# Fitting a minibinder to a STAS domain

The starting design was a 94-residue minibinder that lay against a STAS domain-containing protein from Nisaea, mainly through its second and third helices.

Target sequence: MTIIVQSSNTDHDISICGAFDAALAFEAKSAFQLVIDAGGNVRLDMSKTDFIDSSGIGAIVFLYKRLVMQSRTLELHGVNGQPRDLIAMLRLDRAIPTNPLAA

Starting binder sequence: MKEFKTLEEAIEYAIKNYGVPPENVYDLEAYAKKLAEEDDALLDDFLDMLEENTGGGYALVKVARSKDGNIYLIFERRDEDGNPYYIIRPYKPN

Folding the sequences together gives this model.
Amino acid sequence: MTIIVQSSNTDHDISICGAFDAALAFEAKSAFQLVIDAGGNVRLDMSKTDFIDSSGIGAIVFLYKRLVMQSRTLELHGVNGQPRDLIAMLRLDRAIPTNPLAA
Amino acid sequence: MKEFKTLEEAIEYAIKNYGVPPENVYDLEAYAKKLAEEDDALLDDFLDMLEENTGGGYALVKVARSKDGNIYLIFERRDEDGNPYYIIRPYKPN
């Protein structure tokens, strides 16, 4: 499974495994929509995400915008490698907490 | 809408038909860096464009800027057999 959703106490952990490209982004938006409809805050685990392109970025922005409109939070966790570089270059980490310190 | 079998064909089309200098063809990273140097608000508009125009099988692969300042987006898509093809769309920031 390349996308895993685990929900607890109305919050959601979503794991993206592999390349977050156009094919996976299409599947991810469906899973994201279900989570958007369910309410609660969201953690996106990218620790096993080894690549991201413009489609993956678009899917993250899609999720972020819908959550922030509802006063809900999104955090990106485990971001490393090429995805970390691209997210920083696009300055998404200034808007979306990325690799925040553990509580 | 014109479809191209290769990225090189799409780029050449933009150079010849839209007046795009070859040095004004950018990948995503280079274009984002350029926008951030000009104005952070332009980068935000670009991210909104990505959200609106990707995820339906379209991936942005190049941004082409004409001498007149017009912006053209080159997208990759996959056909039913998994073969890539490319399209060009004009982009107008909000």
């Amino acid at each position: 499974m390349t996308i895993i959703v685990q929900s607890s106490n109305t919050d959601h952990d979503i794991s993206i495994c592999g390349a977050f490209d156009a094919a996976l982004a299409f599947e991810a938006k469906s899973a994201f929509q279900l989570v958007i409809d369910a309410g609660g805050n969201v953690r996106l685990d990218m620790s096993k995400t080894d690549f991201i392109d413009s489609s993956g970025i678009g899917a993250i922005v899609f999720l972020y915008k819908r959550l922030v409109m509802q006063s809900r939070t999104l955090e990106l966790h485990g971001v490393n490698g090429q995805p970390r570089d691209l997210i920083a270059m696009l300055r998404l980490d200034r808007a979306i907490p990325t690799n925040p310190l553990a509580a | 809408m014109k479809e191209f079998k290769t990225l090189e064909e799409a780029i050449e089309y933009a150079i010849k038909n839209y007046g795009v200098p070859p040095e004004n063809v950018y990948d995503l990273e280079a274009y984002a860096k350029k926008l951030a140097e000009e104005d952070d608000a332009l980068l935000d508009d670009f991210l909104d464009m990505l959200e609106e125009n990707t995820g339906g099988g379209y991936a942005l692969v190049k941004v082409a800027r004409s001498k007149d300042g017009n912006i053209y987006l080159i997208f990759e898509r996959r056909d039913e057999d998994g073969n890539p093809y490319y399209i060009i769309r004009p982009y107008k920031p909000n």

The binder's helix 2 rested on the target's Leu86, Met89 and Leu90. Helix 3 ran from the target's Arg91 past Val61 and Phe62 toward Lys29, mixing hydrophobic contacts with salt bridges. All structures and binding outcomes here are computed predictions, with no measurements behind them.

Each variant was made from the working design, the best binder up to that point, and its edits were kept only if they improved on it.

## The middle of helix 3 and positions beyond it

E29A/E51F changed the binder's Glu29, which rested on target Met89, and Glu51, which touched target Val61 and Phe62 and formed salt bridges with Lys65 and Arg66. The pair was predicted to be unfavorable for binding. Ala29 hardly reached the target, while Phe51 met target Val61 and Lys65 but could not pair charges. The lost salt bridges were a plausible cause, though neither edit was isolated.

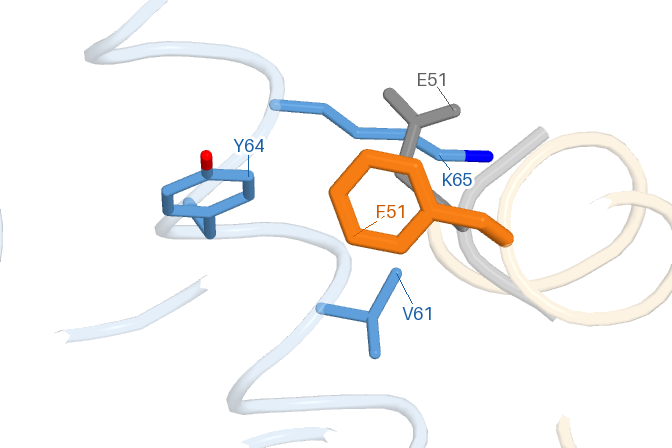
E51F near target Val61, Tyr64 and Lys65, with the old binder laid onto the new pose, the old side chain gray, the new one orange and target residues blue. Here and below, any dashes link polar atoms that lie close in one sampled model; the discussion ignores those that don't recur across predictions.

L47G/E51D removed the side chain of Leu47, which touched target Leu90, and shortened Glu51. With these edits present, the binder's hold was expected to loosen sharply. No reliable pose emerged, so contacts could not explain why, although glycine and aspartate both tend to destabilize helices.

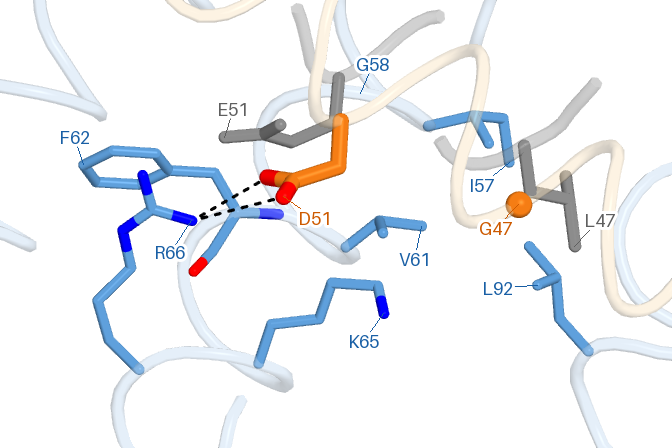
L47G/E51D with target Val61, Phe62, Lys65, Arg66 and Leu92.

E29Q/E51L removed the charges from the glutamates facing target Met89 and the Lys65–Arg66 pair. With the edits in place, predicted binding fell. The binder's placement was again uncertain, leaving lost charge pairing as only a possible reason.

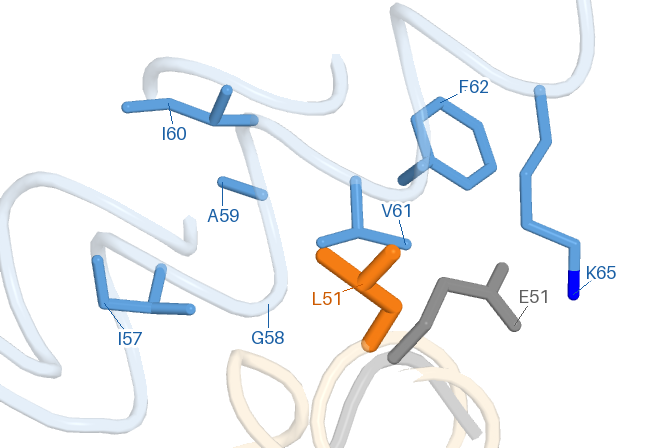
E51L, laid onto the earlier design's pose, near target Val61, Phe62 and Lys65.

R89K changed the binder's own Arg89, a strand 3 residue with no lasting target contact. In the model, it appeared to leave the binder no better or worse at binding. The lysine kept the charge and likewise found no steady partner.

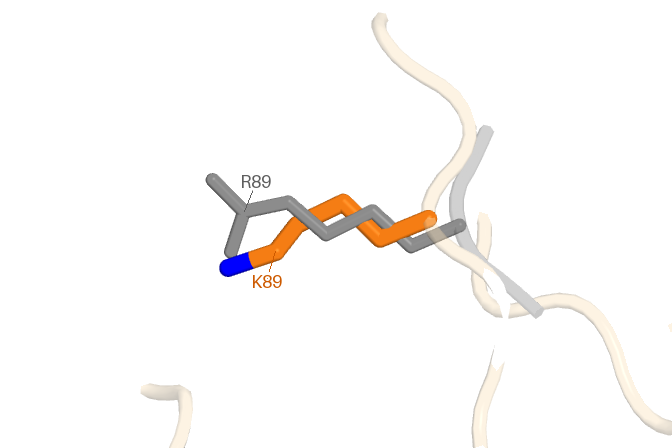
R89K, with no target residue near enough to be drawn.

L47R/D48Q replaced the leucine against target Leu90 and the aspartate paired with target Lys65. Predicted target engagement was comparable to that of the working design. Arg47 still lay against Leu90 and hydrogen-bonded to its backbone, while Gln48 hydrogen-bonded to Lys65. Keeping the same partners may have preserved the balance.

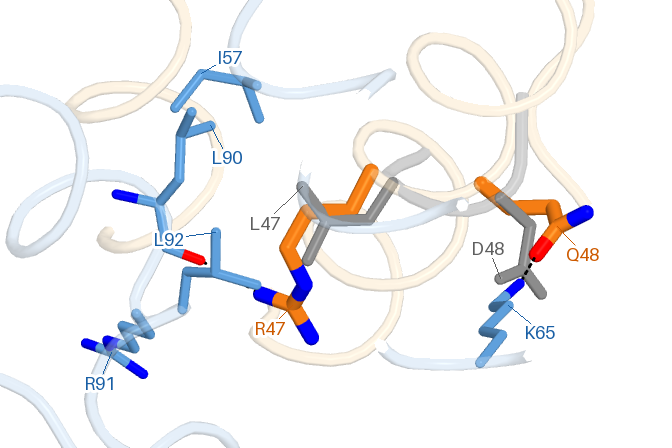
L47R/D48Q with target Ile57, Lys65, Leu90, Arg91 and Leu92.

L47F put an aromatic ring in place of that same leucine beside target Leu90. The edit was computed to be unfavorable for binding. Phe47 touched target Val61 and Leu92 instead, and the binder's Leu28 and Leu43 lost contact with target Leu86 and Leu90, respectively. The rigid ring may have disturbed its neighbors' fit in a way that flexible arginine had not.

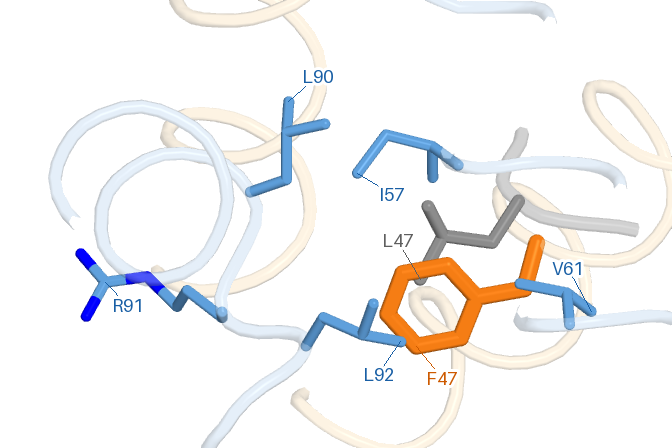
L47F among target Ile57, Val61, Leu90 and Leu92.

## The end of helix 3 and strand 1

T54F replaced Thr54, which touched target Ser55 and made a backbone hydrogen bond to target Lys29. With this edit present, the binder's hold was predicted to tighten greatly. Phe54 spread across target Lys29, Ser55, Gly58, Ala59 and Phe62. Glycine and alanine leave a helix surface open, and the ring probably covered space that threonine could not. T54F entered the working design.

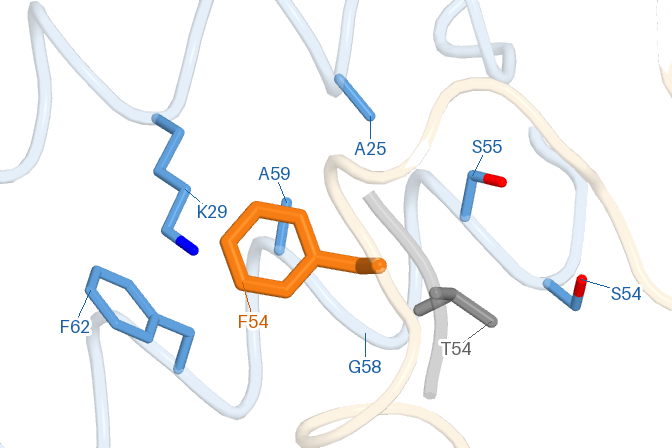
T54F with target Lys29, Ser55, Gly58, Ala59 and Phe62.

D39P/G55L changed Asp39, a loop residue with no stable target contact, and Gly55, which only grazed target Ala25 and Phe26. With the pair in place, modelled binding rose, and both edits were carried forward. Pro39 stayed clear of the target, while Leu55 settled against target Lys29 and Phe62. Elsewhere, the binder's Glu29 moved to target Gln82, and its Asp40 lost a salt bridge to target Arg91. The leucine's packing was a likely benefit, though proline may also have stiffened the loop.

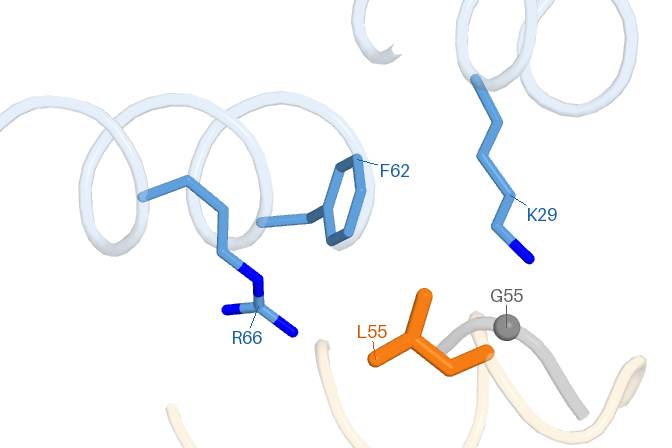
G55L near target Lys29, Phe62 and Arg66, with the old binder laid onto the new pose.

F54K/A59V replaced the ring lying across target Ala25, Lys29, Ser55, Gly58 and Ala59, along with the binder's own Ala59, which brushed target Ser54 and Ser55. In the model, the pair left the binder far worse at binding. Lys54 touched target Gly58, Ala59 and Phe62 but left the rest of the patch, and Val59 made only glancing contacts. Losing the broad ring probably mattered, although the valine could have contributed.

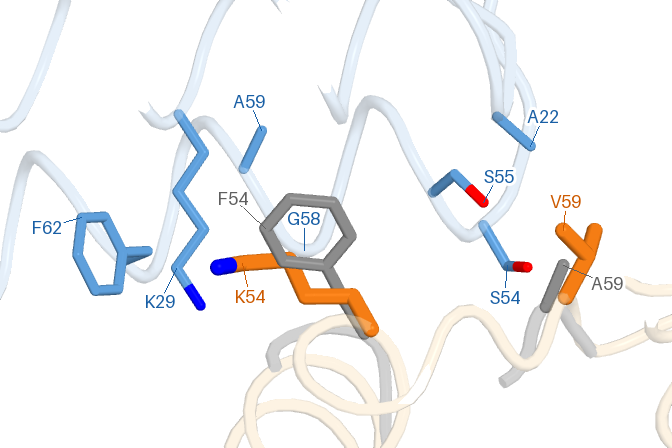
F54K/A59V with target Lys29, Ser54, Ser55, Gly58, Ala59 and Phe62.

E38L/L60A changed Glu38, a loop residue just within reach of target Arg91, and Leu60, whose backbone hydrogen-bonded to target Ser54. Predicted engagement was greatly reduced relative to the working design. Ala60 kept that bond, and the Leu38 backbone gained one to Arg91, so these contacts did not explain the drop. The binder's Leu28, Leu47 and Phe54 each lost some packing, perhaps because Leu60 had supported the fold behind them.

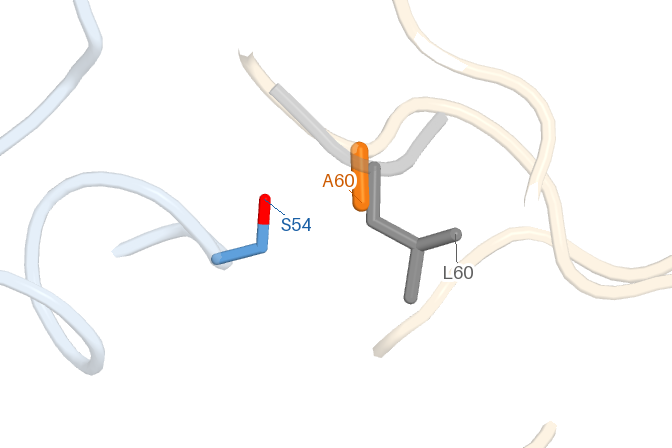
L60A beside target Ser54.

## The contact faces of helices 2 and 3

A32E replaced the small alanine tucked against target Met89 and Leu90. It was predicted to be strongly unfavorable for binding. Glu32 touched target Leu86 and Met89 but no longer Leu90, and the binder's Leu28 came away from Leu86. A larger, charged side chain probably fitted this hydrophobic patch poorly, and new salt bridges from the binder's Asp40 did not compensate.

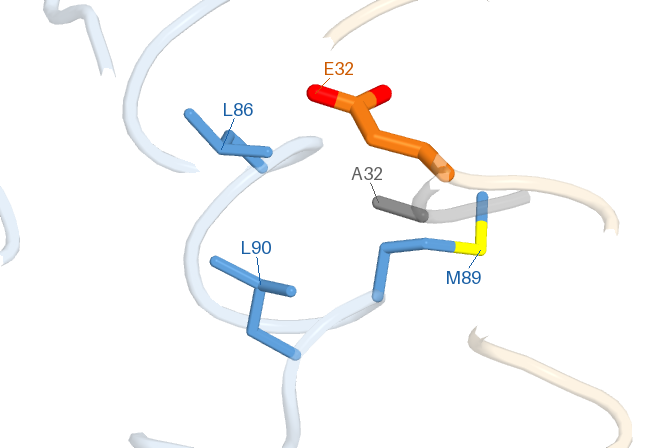
A32E with target Leu86, Met89 and Leu90.

E51I changed only the glutamate that lay on target Val61, Phe62 and Lys65 and paired with the charges of Lys65 and Arg66. With isoleucine present, the binder's hold was expected to loosen greatly. Ile51 kept the same packing partners without the salt bridges. That suggested the charge was important, consistent with the earlier paired edits at this position.

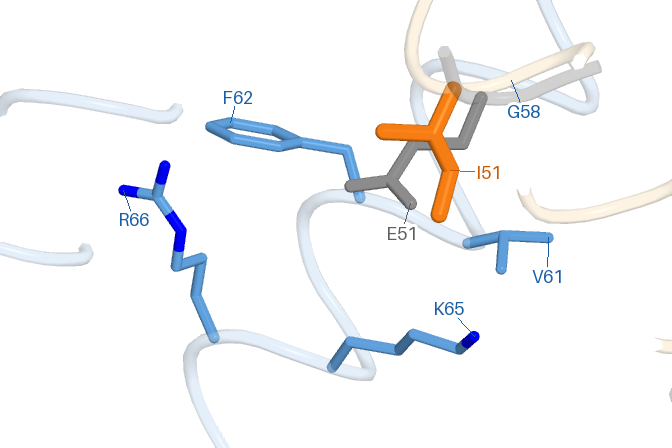
E51I facing target Val61, Phe62, Lys65 and Arg66.

L28V/E29G trimmed Leu28, which touched target Ser54 and Leu86, and Glu29, which hydrogen-bonded to target Gln82. With both in place, computed binding fell. Val28 and Gly29 scarcely reached the target, and the binder's Lys33 and Ala36 lost contact with target Met89. The shorter side chains probably left helix 2 less well seated.

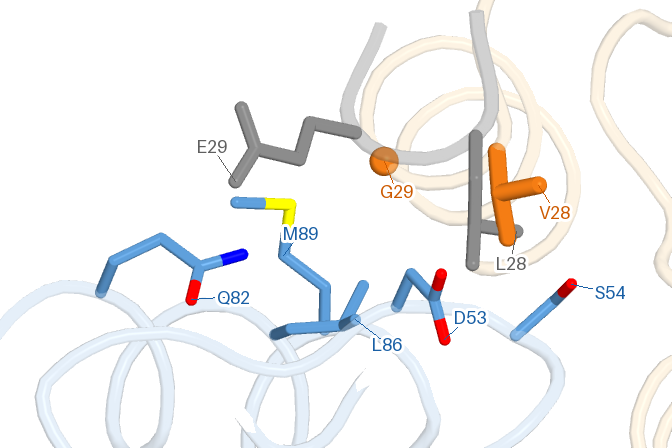
L28V/E29G with target Ser54, Gln82, Leu86 and Met89.

F46M/E51Q replaced Phe46, which rested on target Leu90, and the glutamate paired with target Lys65 and Arg66. In the model, the binder appeared far worse at binding. Met46 only skimmed Leu90. Gln51 still touched target Val61 and Phe62 but offered a hydrogen bond to Arg66 in place of the salt bridges. Either loss could have mattered.

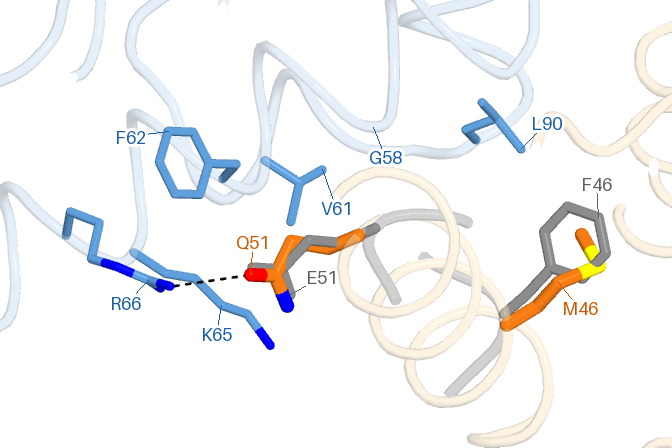
F46M/E51Q with target Val61, Phe62, Lys65, Arg66 and Leu90.

## Around the target's Arg91 loop

E29K/L47Y changed the glutamate bonded to target Gln82 and the leucine now touching target Val61 and Leu90. Predicted engagement was reduced relative to the working design. Yet Lys29 formed a salt bridge with target Asp85, and Tyr47 reached target Leu92 and hydrogen-bonded to the backbone of Leu90 and Arg91. These gains left the result unexplained, though it echoed the earlier aromatic edit at binder position 47.

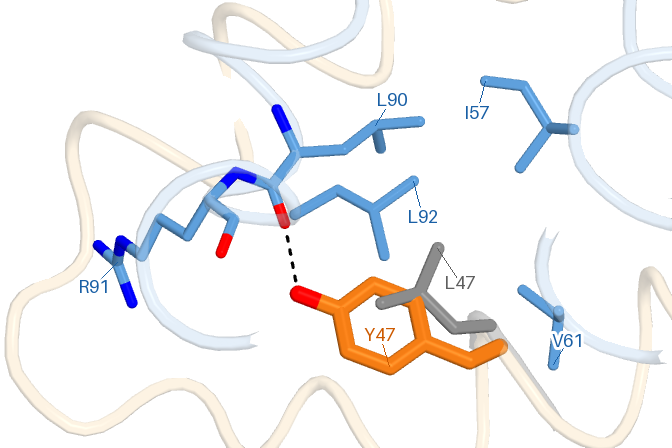
L47Y among target Val61, Leu90, Arg91 and Leu92.

A36S/D40Q changed Ala36, which touched target Met89, and Asp40, which by now had no steady partner. The pair was predicted to be favorable for binding and was kept. Ser36 stayed against Met89 while its backbone hydrogen-bonded to target Arg91, and Gln40 also bonded to that arginine. Together they probably anchored the target's loop better, though neither could be credited alone.

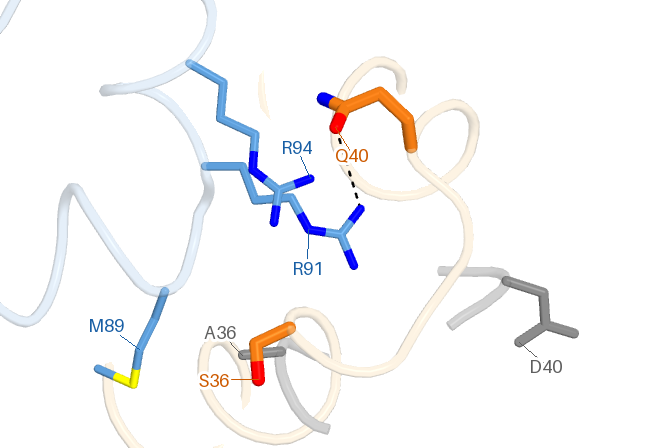
A36S/D40Q with target Met89, Arg91 and Arg94.

## The whole interface

The best design carried A36S/D39P/D40Q/T54F/G55L. It was predicted to bind far better than the starting design, and its interface was modelled with confidence.

Final binder sequence: MKEFKTLEEAIEYAIKNYGVPPENVYDLEAYAKKLSEEPQALLDDFLDMLEENFLGGYALVKVARSKDGNIYLIFERRDEDGNPYYIIRPYKPN

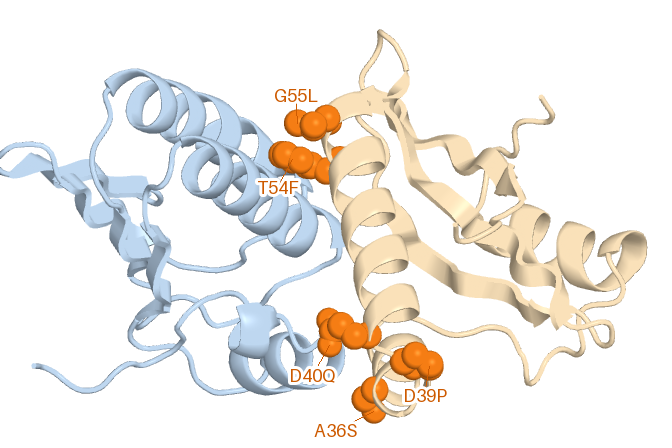
The final complex, with the target pale blue, the binder pale orange and side chains that differ from the start as orange spheres.

The predictions favored a broad aromatic side chain at binder position 54, over the target's Gly58 and Ala59, and a glutamate at 51 that reached the target's Lys65 and Arg66. Single edits supported both, and every variant that replaced Glu51 fared worse. They also favored a small alanine at binder position 32, against target Met89 and Leu90, and leucine at 47, although arginine was tolerated there alongside D48Q.

Paired edits gave less certain support for the binder's Leu55 with Pro39, for polar Ser36 and Gln40 near target Arg91, and for keeping the binder's hydrophobic Leu28, Phe46 and Leu60. The binder changes to avoid were a long, charged side chain at 32, an aromatic ring at 47, loss of the charge at 51 or the ring at 54, and trimming positions 28 and 29 together.